# Shaping a minibinder for a 2Fe-2S cluster binding protein

Our target is a 2Fe-2S iron-sulfur cluster binding domain-containing protein from Gammaproteobacteria.

Target sequence: MPSITYIKADNEEITLNVPSGMTLMHGATLNNIDGLLAECGGAMICATCHCYIDQQFVNKIKPASAGERDKLRIVNTPMPNSRLACQIPVTEAIEGIRVYLPASQVLNR

Starting binder: PSLRDEMEDLLRELRRDPRRARELGRRLARFVAEYGDWREAQEIFNDLYDRLGFRSRRERRAAMRFFAEFSRFYAENVYLR

Folding the sequences together gives this model.
Amino acid sequence: MPSITYIKADNEEITLNVPSGMTLMHGATLNNIDGLLAECGGAMICATCHCYIDQQFVNKIKPASAGERDKLRIVNTPMPNSRLACQIPVTEAIEGIRVYLPASQVLNR
Amino acid sequence: PSLRDEMEDLLRELRRDPRRARELGRRLARFVAEYGDWREAQEIFNDLYDRLGFRSRRERRAAMRFFAEFSRFYAENVYLR
């Protein structure tokens, strides 16, 4: 099982083993990690599974689709390494990945 | 059995009665646990959601409840089992 570290906005780190085949969203929600709402459960209708991917791993995950990129335009603090956690499958290639969570998933628009 | 056909049937039922969102989501989870996988279901959902035209805010909220319940129930019964 790949090891995933979620880093909350207050710098609390939580490291979990997450089965391959799940997404980064599932790892967080099944373990009740604050900072990931995932209101749509991974349907890519919402933007509440926003996270920032450690630059060391950006090339190890599939690039964001056009649909994901459109959703990312509406998150609160978009950055070049912003992704939707529901679109990133857990694979052996991302062993040890660090995933940073924004302070809030509530959209102020 | 075809996951795409099942998903389409469930989404058409959802549109007719949005109050059944969670029930239909759990039905999808049981189907996918036996006949499919999470990523396949996610891809089919996205395609059908667009093609079937869930355009109103009310329809979008129902689709969100449906998929959220599917995702939660599937994960609890497949990954945490």
């Amino acid at each position: 099982m790949p090891s995933i570290t979620y880093i909350k906005a207050d710098n609390e780190e939580i490291t979990l083993n997450v089965p391959s085949g799940m997404t980064l969203m599932h790892g967080a929600t099944l373990n009740n990690i604050d900072g990931l709402l995932a209101e749509c459960g991974g349907a890519m209708i919402c933007a509440t599974c926003h996270c920032y991917i450690d630059q060391q791993f950006v090339n190890k995950i599939k690039p964001a689709s056009a649909g994901e990129r459109d959703k990312l335009r509406i998150v609160n603090t978009p950055m070049p390494n912003s992704r939707l956690a529901c679109q990133i499958p857990v694979t052996e290639a991302i062993e040890g990945i660090r995933v940073y969570l924004p302070a809030s998933q509530v959209l102020n628009r | 059995p075809s996951l795409r056909d099942e998903m389409e049937d469930l989404l058409r039922e959802l549109r007719r009665d949005p109050r059944r969102a969670r029930e239909l989501g759990r039905r999808l989870a049981r189907f996918v646990a036996e006949y499919g996988d999470w990523r396949e279901a996610q891809e089919i959902f996205n395609d059908l959601y667009d093609r079937l035209g869930f355009r109103s805010r009310r329809e979008r909220r129902a689709a969100m409840r449906f998929f959220a319940e599917f995702s939660r129930f599937y994960a609890e019964n497949v990954y945490l089992r």

Every structure and binding effect we discuss is predicted by computation, not measured.

## p.Tyr79Phe and p.Leu80Trp

We begin near the binder's C-terminus. Tyr79 lies against target Gly21 and Met22, hydrogen bonding to the Gly21 backbone, while Leu80 touches target Leu30. Relative to the starting design, our first incumbent, these changes leave the predicted association about the same, so we keep neither.

Phenylalanine preserves the packing but lacks the bonding hydroxyl, and tryptophan reaches further, to target Pro19 and Met22. Perhaps loss and gain cancel.

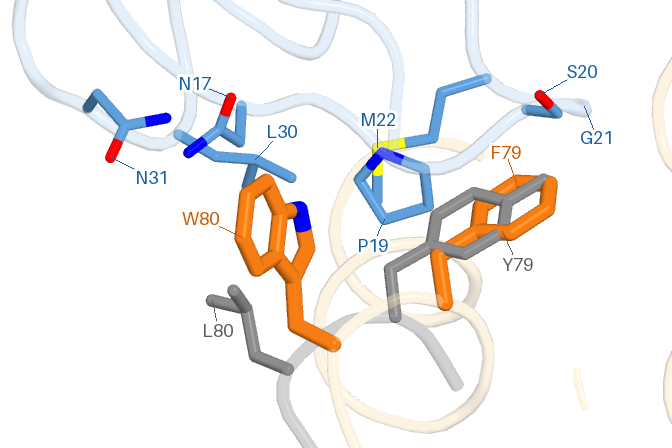
Here are p.Leu80Trp and p.Tyr79Phe near target Gly21, Met22 and Leu30, with old side chains gray, new ones orange and target residues blue. Only one of the repeated predictions is pictured each time, with dashes for its possible hydrogen bonds; the text follows the consensus of the predictions, so the two can differ.

## p.Phe45Met and p.Ser71Glu

Phe45, on binder helix 3, covers target Ala43 and Ile45. Ser71, on helix 4, hydrogen bonds to target His26 and the Gly41 backbone. If the binder undergoes both changes, its complex is predicted to form about as readily, and the incumbent stays.

Methionine holds only Ala43. Glutamate keeps the His26 bond and adds packing on target Met25, but drops the backbone bond. Binder Arg39 also comes near the like-charged target Lys62.

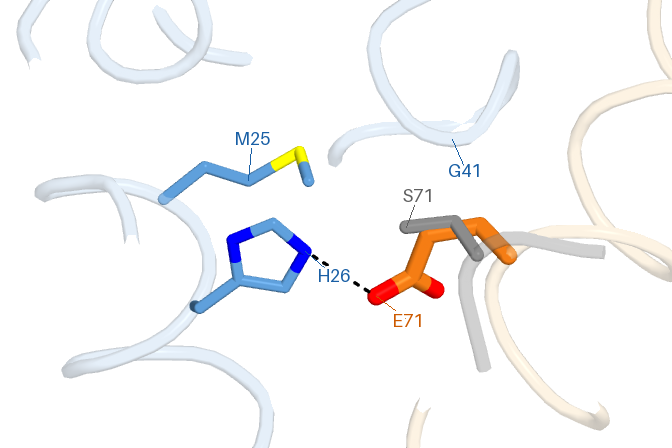
We see p.Ser71Glu beside target Met25, His26 and Gly41.

## p.Tyr49Glu and p.Ser71Arg

Tyr49, on binder helix 3, rests on target Ile45, and Ser71 bridges target His26 and Gly41. We annotate this pair as strongly affinity-reducing in the prediction, and discard it.

No reliable binding arrangement emerges. Glutamate is a poor partner for isoleucine, and arginine may crowd the serine's site; either could be responsible.

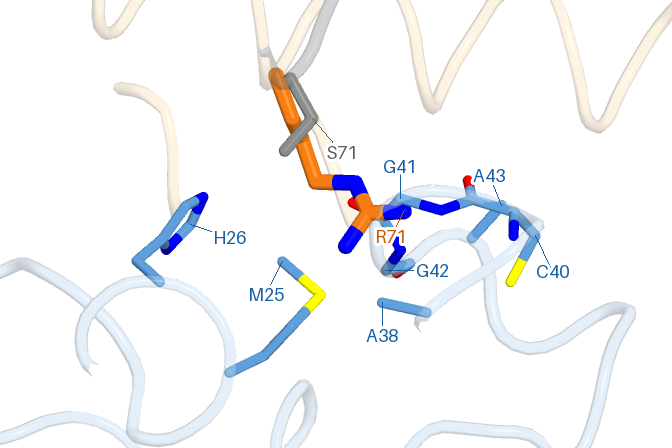
Laid onto the earlier pose, p.Ser71Arg appears with target Met25, His26 and Gly41.

## p.Gln42Met and p.Asn46Met

On binder helix 3, Gln42 hydrogen bonds to the backbone of target Gly42 and Cys86, while Asn46 grazes target Ala43 and Met44. Given these changes, the model expects diminished binding, so the incumbent stays.

Binder Met46 now packs against Ala43 and Met44, but Met42 only brushes the target. Exposed backbone favors polar partners, and the added packing probably cannot repay the lost bonds.

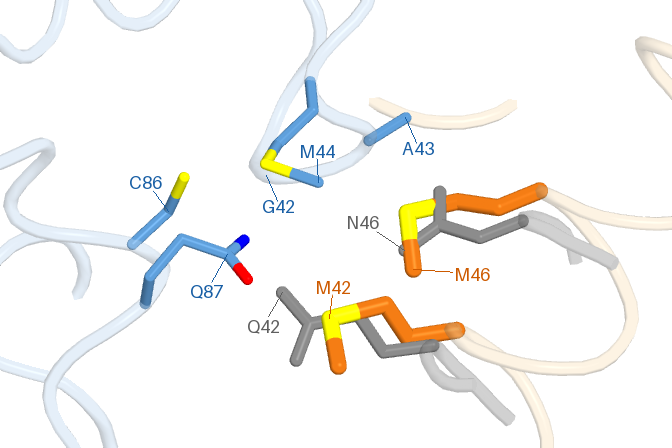
The changes p.Gln42Met and p.Asn46Met are drawn with target Gly42, Ala43, Met44 and Cys86.

## p.Phe45Ala and p.Leu80Glu

Binder Phe45 covers target Ala43 and Ile45, and Leu80 meets target Leu30. The model says these changes weaken the interface, and we set them aside.

Alanine hardly reaches Ala43, and glutamate finds no stable contact. Binder Phe67 trades target Gly41 and Gly42 for Ile45, while Asn46 gains backbone hydrogen bonds. Those bonds apparently do not replace the missing hydrophobic cover.

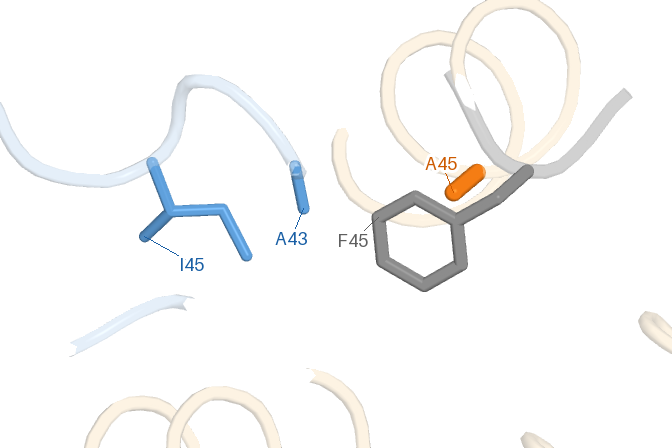
Here p.Phe45Ala faces target Ala43 and Ile45.

## p.Tyr49Ile and p.Ser71Gln

Again we take binder Tyr49, on target Ile45, and Ser71, bonded to target His26 and Gly41. Relative to the incumbent, this variant weakens the predicted association and is dropped.

Both replacements keep their predecessors' contacts. Elsewhere, binder Met64 loses target Glu39 and Phe67 loses target Gly42, although Asn46 gains a backbone bond. A small shift in seating may be the cost.

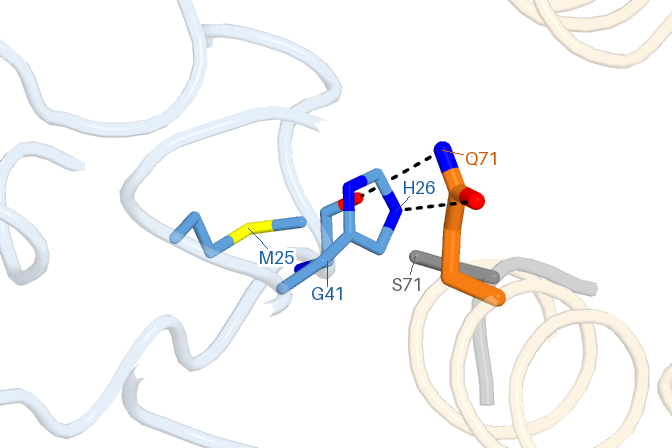
We see p.Ser71Gln with target Met25, His26 and Gly41.

## p.Phe45Arg and p.Ala68Val

Binder Phe45 lies over target Ala43 and Ile45, while Ala68, on helix 4, skims target Glu39, Cys40 and Gly41. With these changes, the complex is predicted to form far less readily, so neither is kept.

The model cannot place this binder with confidence. Charge on a nonpolar patch is a plausible cause, as is a branched side chain close to the target's backbone.

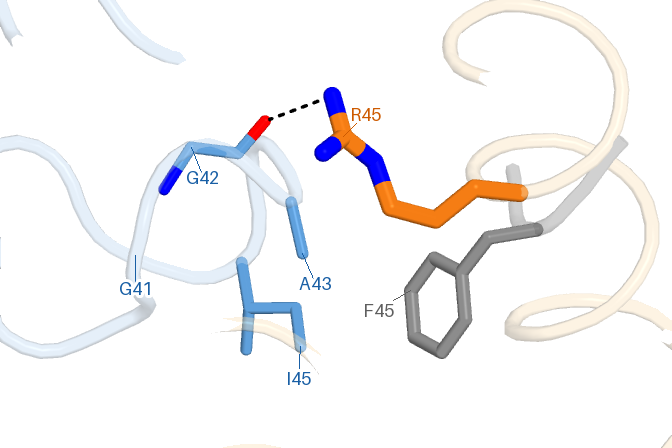
The change p.Phe45Arg is shown with target Gly41, Gly42, Ala43 and Ile45.

## p.Met64Ala and p.Ala68Leu

On binder helix 4, Met64 spans target Glu39, Cys40 and Ile45, with Ala68 lightly touching the same loop a turn later. Our predicted annotation is roughly affinity-neutral, and the incumbent stands.

Binder Ala64 retains only Cys40, Leu68 settles on target Gly41, and Asn46 bonds to the target's Ala43 backbone. Shrinking one side chain may make room for enlarging its neighbor.

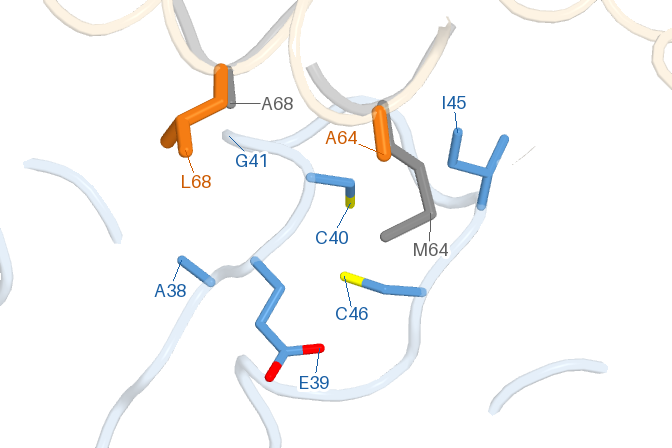
Here p.Met64Ala and p.Ala68Leu appear with target Glu39, Cys40, Gly41 and Ile45.

## p.Trp38His and p.Ser71Tyr

Both binder residues meet target His26, Trp38 by packing from helix 3 and Ser71 by hydrogen bonding. Given this pair, the model expects greatly diminished binding, and we discard it.

There is no trustworthy complex to inspect. Histidine offers less surface than tryptophan, and a rigid ring may not fit at binder position 71.

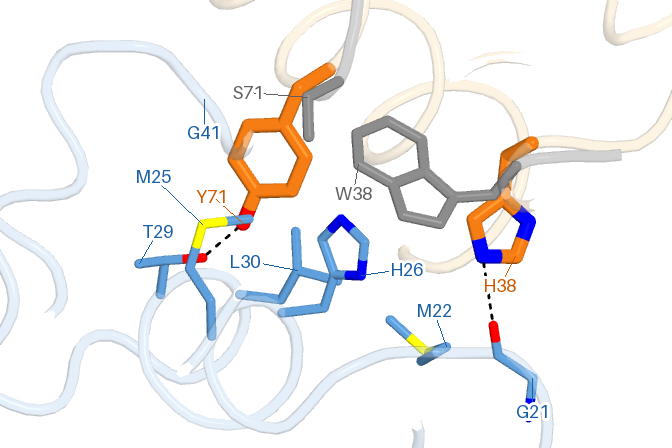
We see p.Ser71Tyr and p.Trp38His around target Met25, His26 and Gly41.

## p.Asn46Asp and p.Phe67Met

Binder Asn46 sits lightly beside target Ala43 and Met44, and Phe67, on helix 4, covers target Gly41, Gly42 and Ala43. The model says these changes weaken the interface, so the incumbent remains.

Aspartate makes no lasting contact, and methionine reaches only Ala43. Glycines leave their backbone exposed, and a flat ring probably covers it better than a flexible chain.

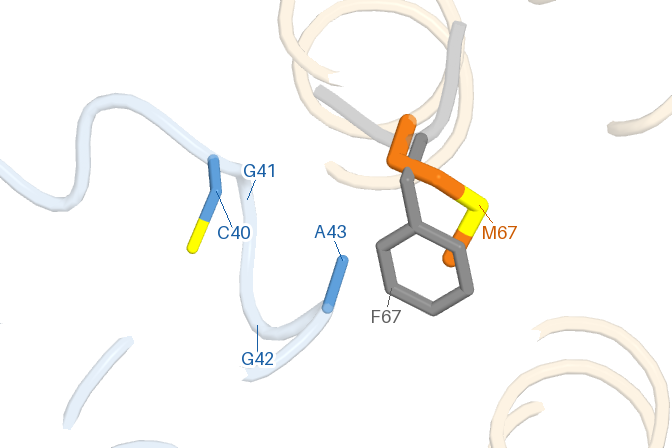
The change p.Phe67Met is drawn beside target Gly41, Gly42 and Ala43.

## p.Trp38Arg and p.Asn46Met

Binder Trp38 leans on target His26, while Asn46 grazes target Ala43 and Met44. Relative to the incumbent, the predicted association is weaker, and we keep neither change.

Arginine gives up His26 and merely brushes target Gly21 and Thr23, while methionine packs on Ala43. Binder Leu80 loses target Leu30, and Arg39 approaches the positive target Lys62. Lost packing and repulsion could both contribute.

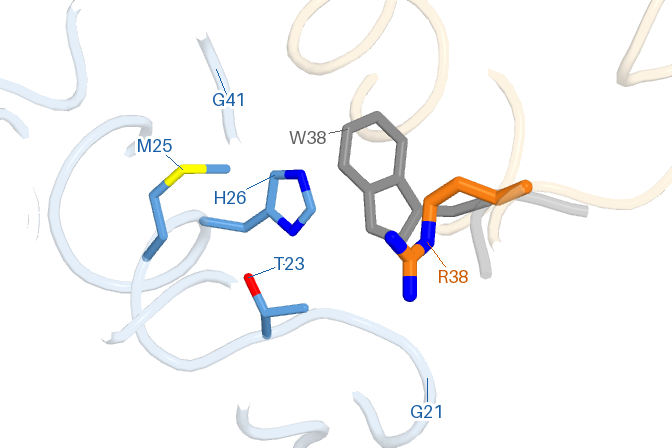
Here p.Trp38Arg is shown with target Gly21, Thr23 and His26.

## p.Trp38Tyr and p.Ser71Asn

We return to binder Trp38, packed on target His26, and Ser71, bonded to His26 and target Gly41. If the binder undergoes these changes, its complex is predicted to form more readily. This is our new incumbent.

Tyrosine packs on His26 and target Thr23, and hydrogen bonds to the Gly41 backbone. Asparagine keeps the His26 bond and still rests on Gly41, without bonding to it. So the backbone bond changes hands while packing broadens, which may explain the pair's gain.

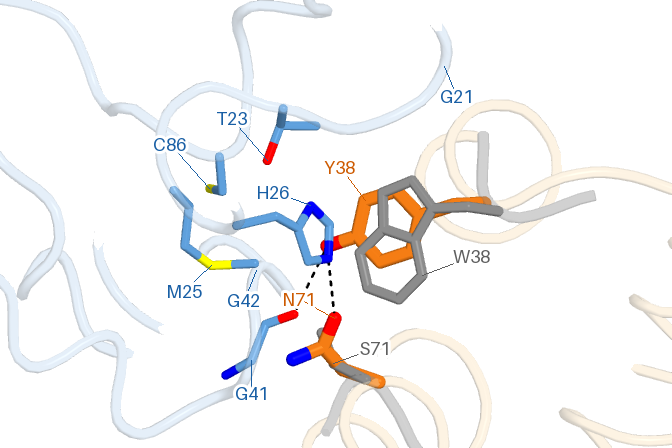
We see p.Trp38Tyr and p.Ser71Asn with target Thr23, His26 and Gly41.

## p.Tyr38Leu and p.Gln42Asn

Binder Tyr38 now engages target Thr23, His26 and Gly41, and Gln42 bonds to the backbone of target Gly42 and Cys86. The predicted annotation for these changes is strongly affinity-reducing, so both are rejected.

No dependable pose is found. Leucine lacks both ring and hydroxyl, and the shorter asparagine may not reach glutamine's partners.

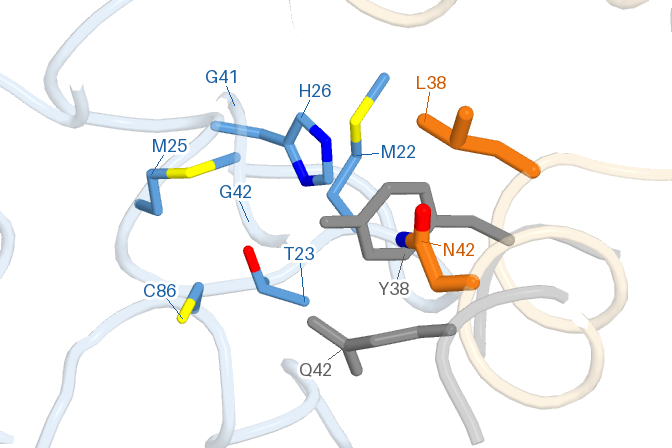
The changes p.Tyr38Leu and p.Gln42Asn appear with target His26, Gly41, Gly42 and Cys86.

## p.Tyr38Val and p.Asn46Phe

Binder Tyr38 packs on target Thr23 and His26 and bonds to Gly41; Asn46 skims target Ala43, Met44 and Gln87. Given these changes, the model expects much poorer binding, and the incumbent holds.

The binder's placement is again uncertain. Valine cannot supply tyrosine's reach or hydrogen bond, and phenylalanine may crowd the target's loop.

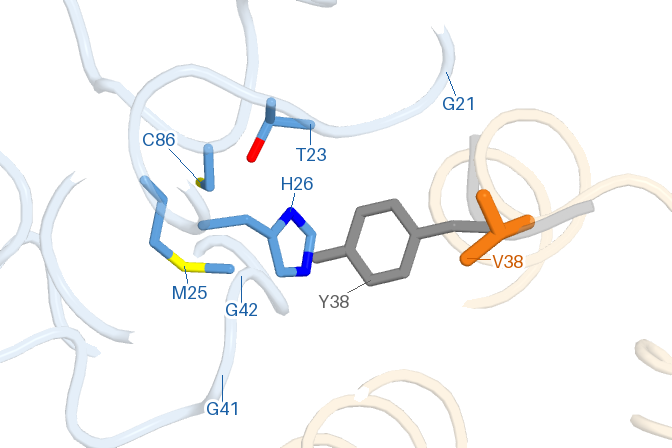
Laid onto the earlier pose, p.Tyr38Val is drawn with target Thr23, His26 and Gly41.

## p.Tyr49Phe and p.Ala68Leu

Binder Tyr49 rests on target Ile45. In this incumbent, Ala68 packs on target Cys40, and their backbones share a hydrogen bond. The model says these changes greatly weaken the interface, so we drop them.

Phenylalanine keeps Ile45, but leucine leaves Cys40 for target Gly41. Binder Tyr38 loses its Gly41 bond, though Asn46 and Asn71 gain backbone bonds. Leucine was tolerated earlier alongside Ala64, so perhaps it is crowded with Met64 present. The missing Tyr49 hydroxyl could also matter.

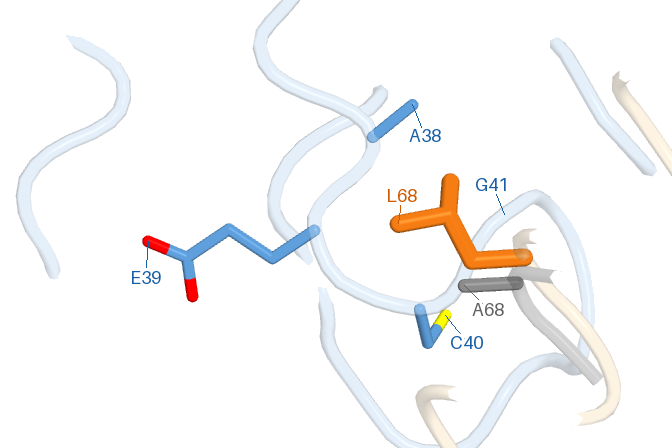
Here p.Ala68Leu sits beside target Glu39, Cys40 and Gly41.

## p.Arg39Lys and p.Ala75Arg

Arg39, on binder helix 3, touches target Pro89, and Ala75, on helix 4, touches target Leu30. Relative to the incumbent, these changes weaken the predicted association and are not kept.

Lysine loses Pro89 and only grazes target Thr23, Cys86 and Gln87. The new arginine still meets Leu30, but brings charge to a nonpolar neighbor. Either might account for the decline.

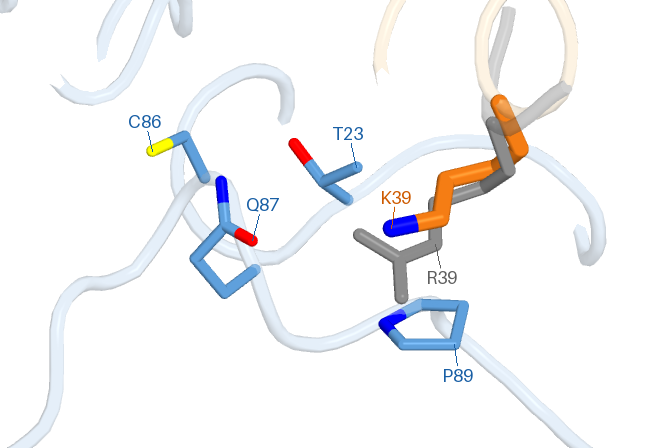
We see p.Arg39Lys with target Thr23, Cys86, Gln87 and Pro89.

## p.Phe67Leu and p.Asn71Thr

Binder Phe67 covers target Gly41 through Ala43, and Asn71 bonds to target His26. With both changes, the complex is predicted to form far less readily, and the incumbent stays.

No convincing pose results. Leucine lacks the flat face that seems to suit these glycines, and branched threonine may present its hydroxyl poorly.

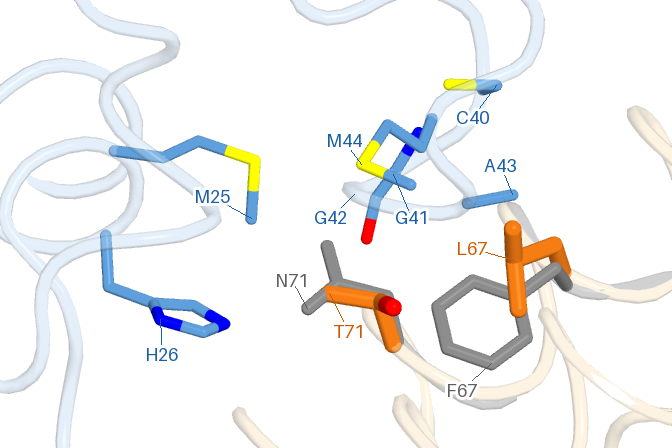
Laid onto the earlier pose, p.Phe67Leu and p.Asn71Thr appear with target His26, Gly41, Gly42 and Ala43.

## p.Val32Ala and p.Glu76Leu

Neither Val32, on binder helix 2, nor Glu76, on helix 4, touches the target consistently. We annotate the pair as affinity-enhancing in the prediction, and it gives us a new incumbent.

The replacements make no stable target contact either, so contacts do not explain the gain. Alanine and leucine both favor helices, and an effect on the binder's own fold is possible.

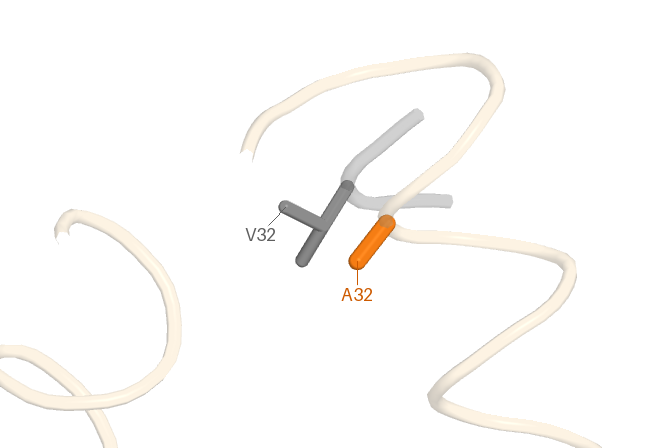
The change p.Val32Ala is shown with no target residue close enough to draw.

## p.Arg39Val and p.Arg57Tyr

Binder Arg39 now bonds to the target's Cys86 backbone as well as touching Pro89; Arg57, on helix 4, has no regular target partner. Given these changes, the model expects improved binding, and we carry both forward.

Valine keeps Pro89 without the hydrogen bond, and Tyr57 makes no lasting target contact. Binder Glu43 gains a salt bridge with target Lys62. Removing positive charge nearby may allow that pairing, though we cannot separate the two changes.

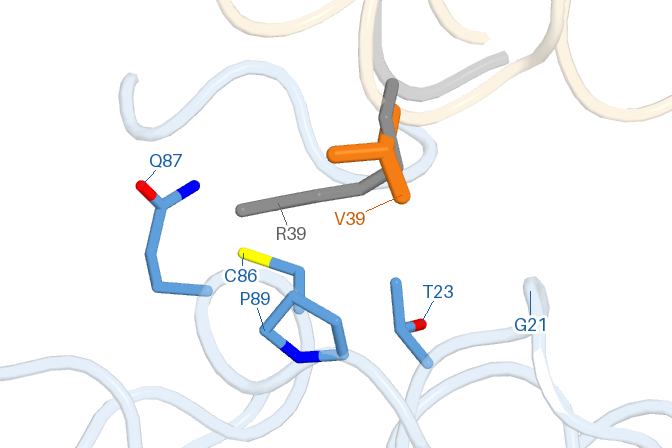
Here p.Arg39Val is drawn with target Cys86, Gln87 and Pro89.

## What this target wants from a binder

That variant is our best overall, combining p.Val32Ala, p.Trp38Tyr, p.Arg39Val, p.Arg57Tyr, p.Ser71Asn and p.Glu76Leu. It is predicted to bind far better than the start, with a confidently modelled interface.

Final binder: PSLRDEMEDLLRELRRDPRRARELGRRLARFAAEYGDYVEAQEIFNDLYDRLGFRSYRERRAAMRFFAEFNRFYALNVYLR

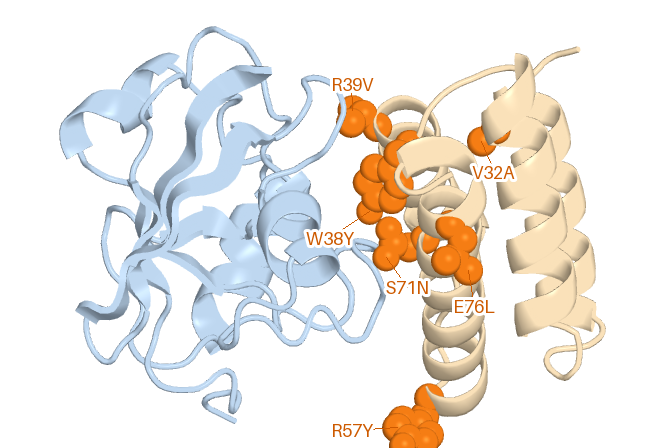
The final complex shows the target in pale blue, the binder in pale orange and the changed side chains as orange spheres.

Because changes came in pairs, our lessons about single positions are inferences. The predictions favor nonpolar cover from binder helices 3 and 4 over the target loop from Glu39 to Ile45. That means Phe67 on the glycines, Phe45 on Ala43 and Ile45, Tyr49 on Ile45, and Met64 beside a small Ala68 at Cys40.

They also favor polar groups of the right reach: binder Gln42 for the target's Gly42 and Cys86 backbone, Asn71 for His26, and Tyr38, with its ring on His26 and its hydroxyl available to Gly41. At the edges, binder Tyr79 bonds to target Gly21 and covers Met22, His26 and Leu30, while uncharged Val39 meets Pro89 and Glu43 pairs with Lys62.

On the binder, the predictions argue against losing the large aromatic at 38 or 67, shortening Gln42 or making it nonpolar, and putting charge at 45 or 49. They also discourage arginine or tyrosine at 71, enlarging Ala68 without making room, and positive charge near target Lys62.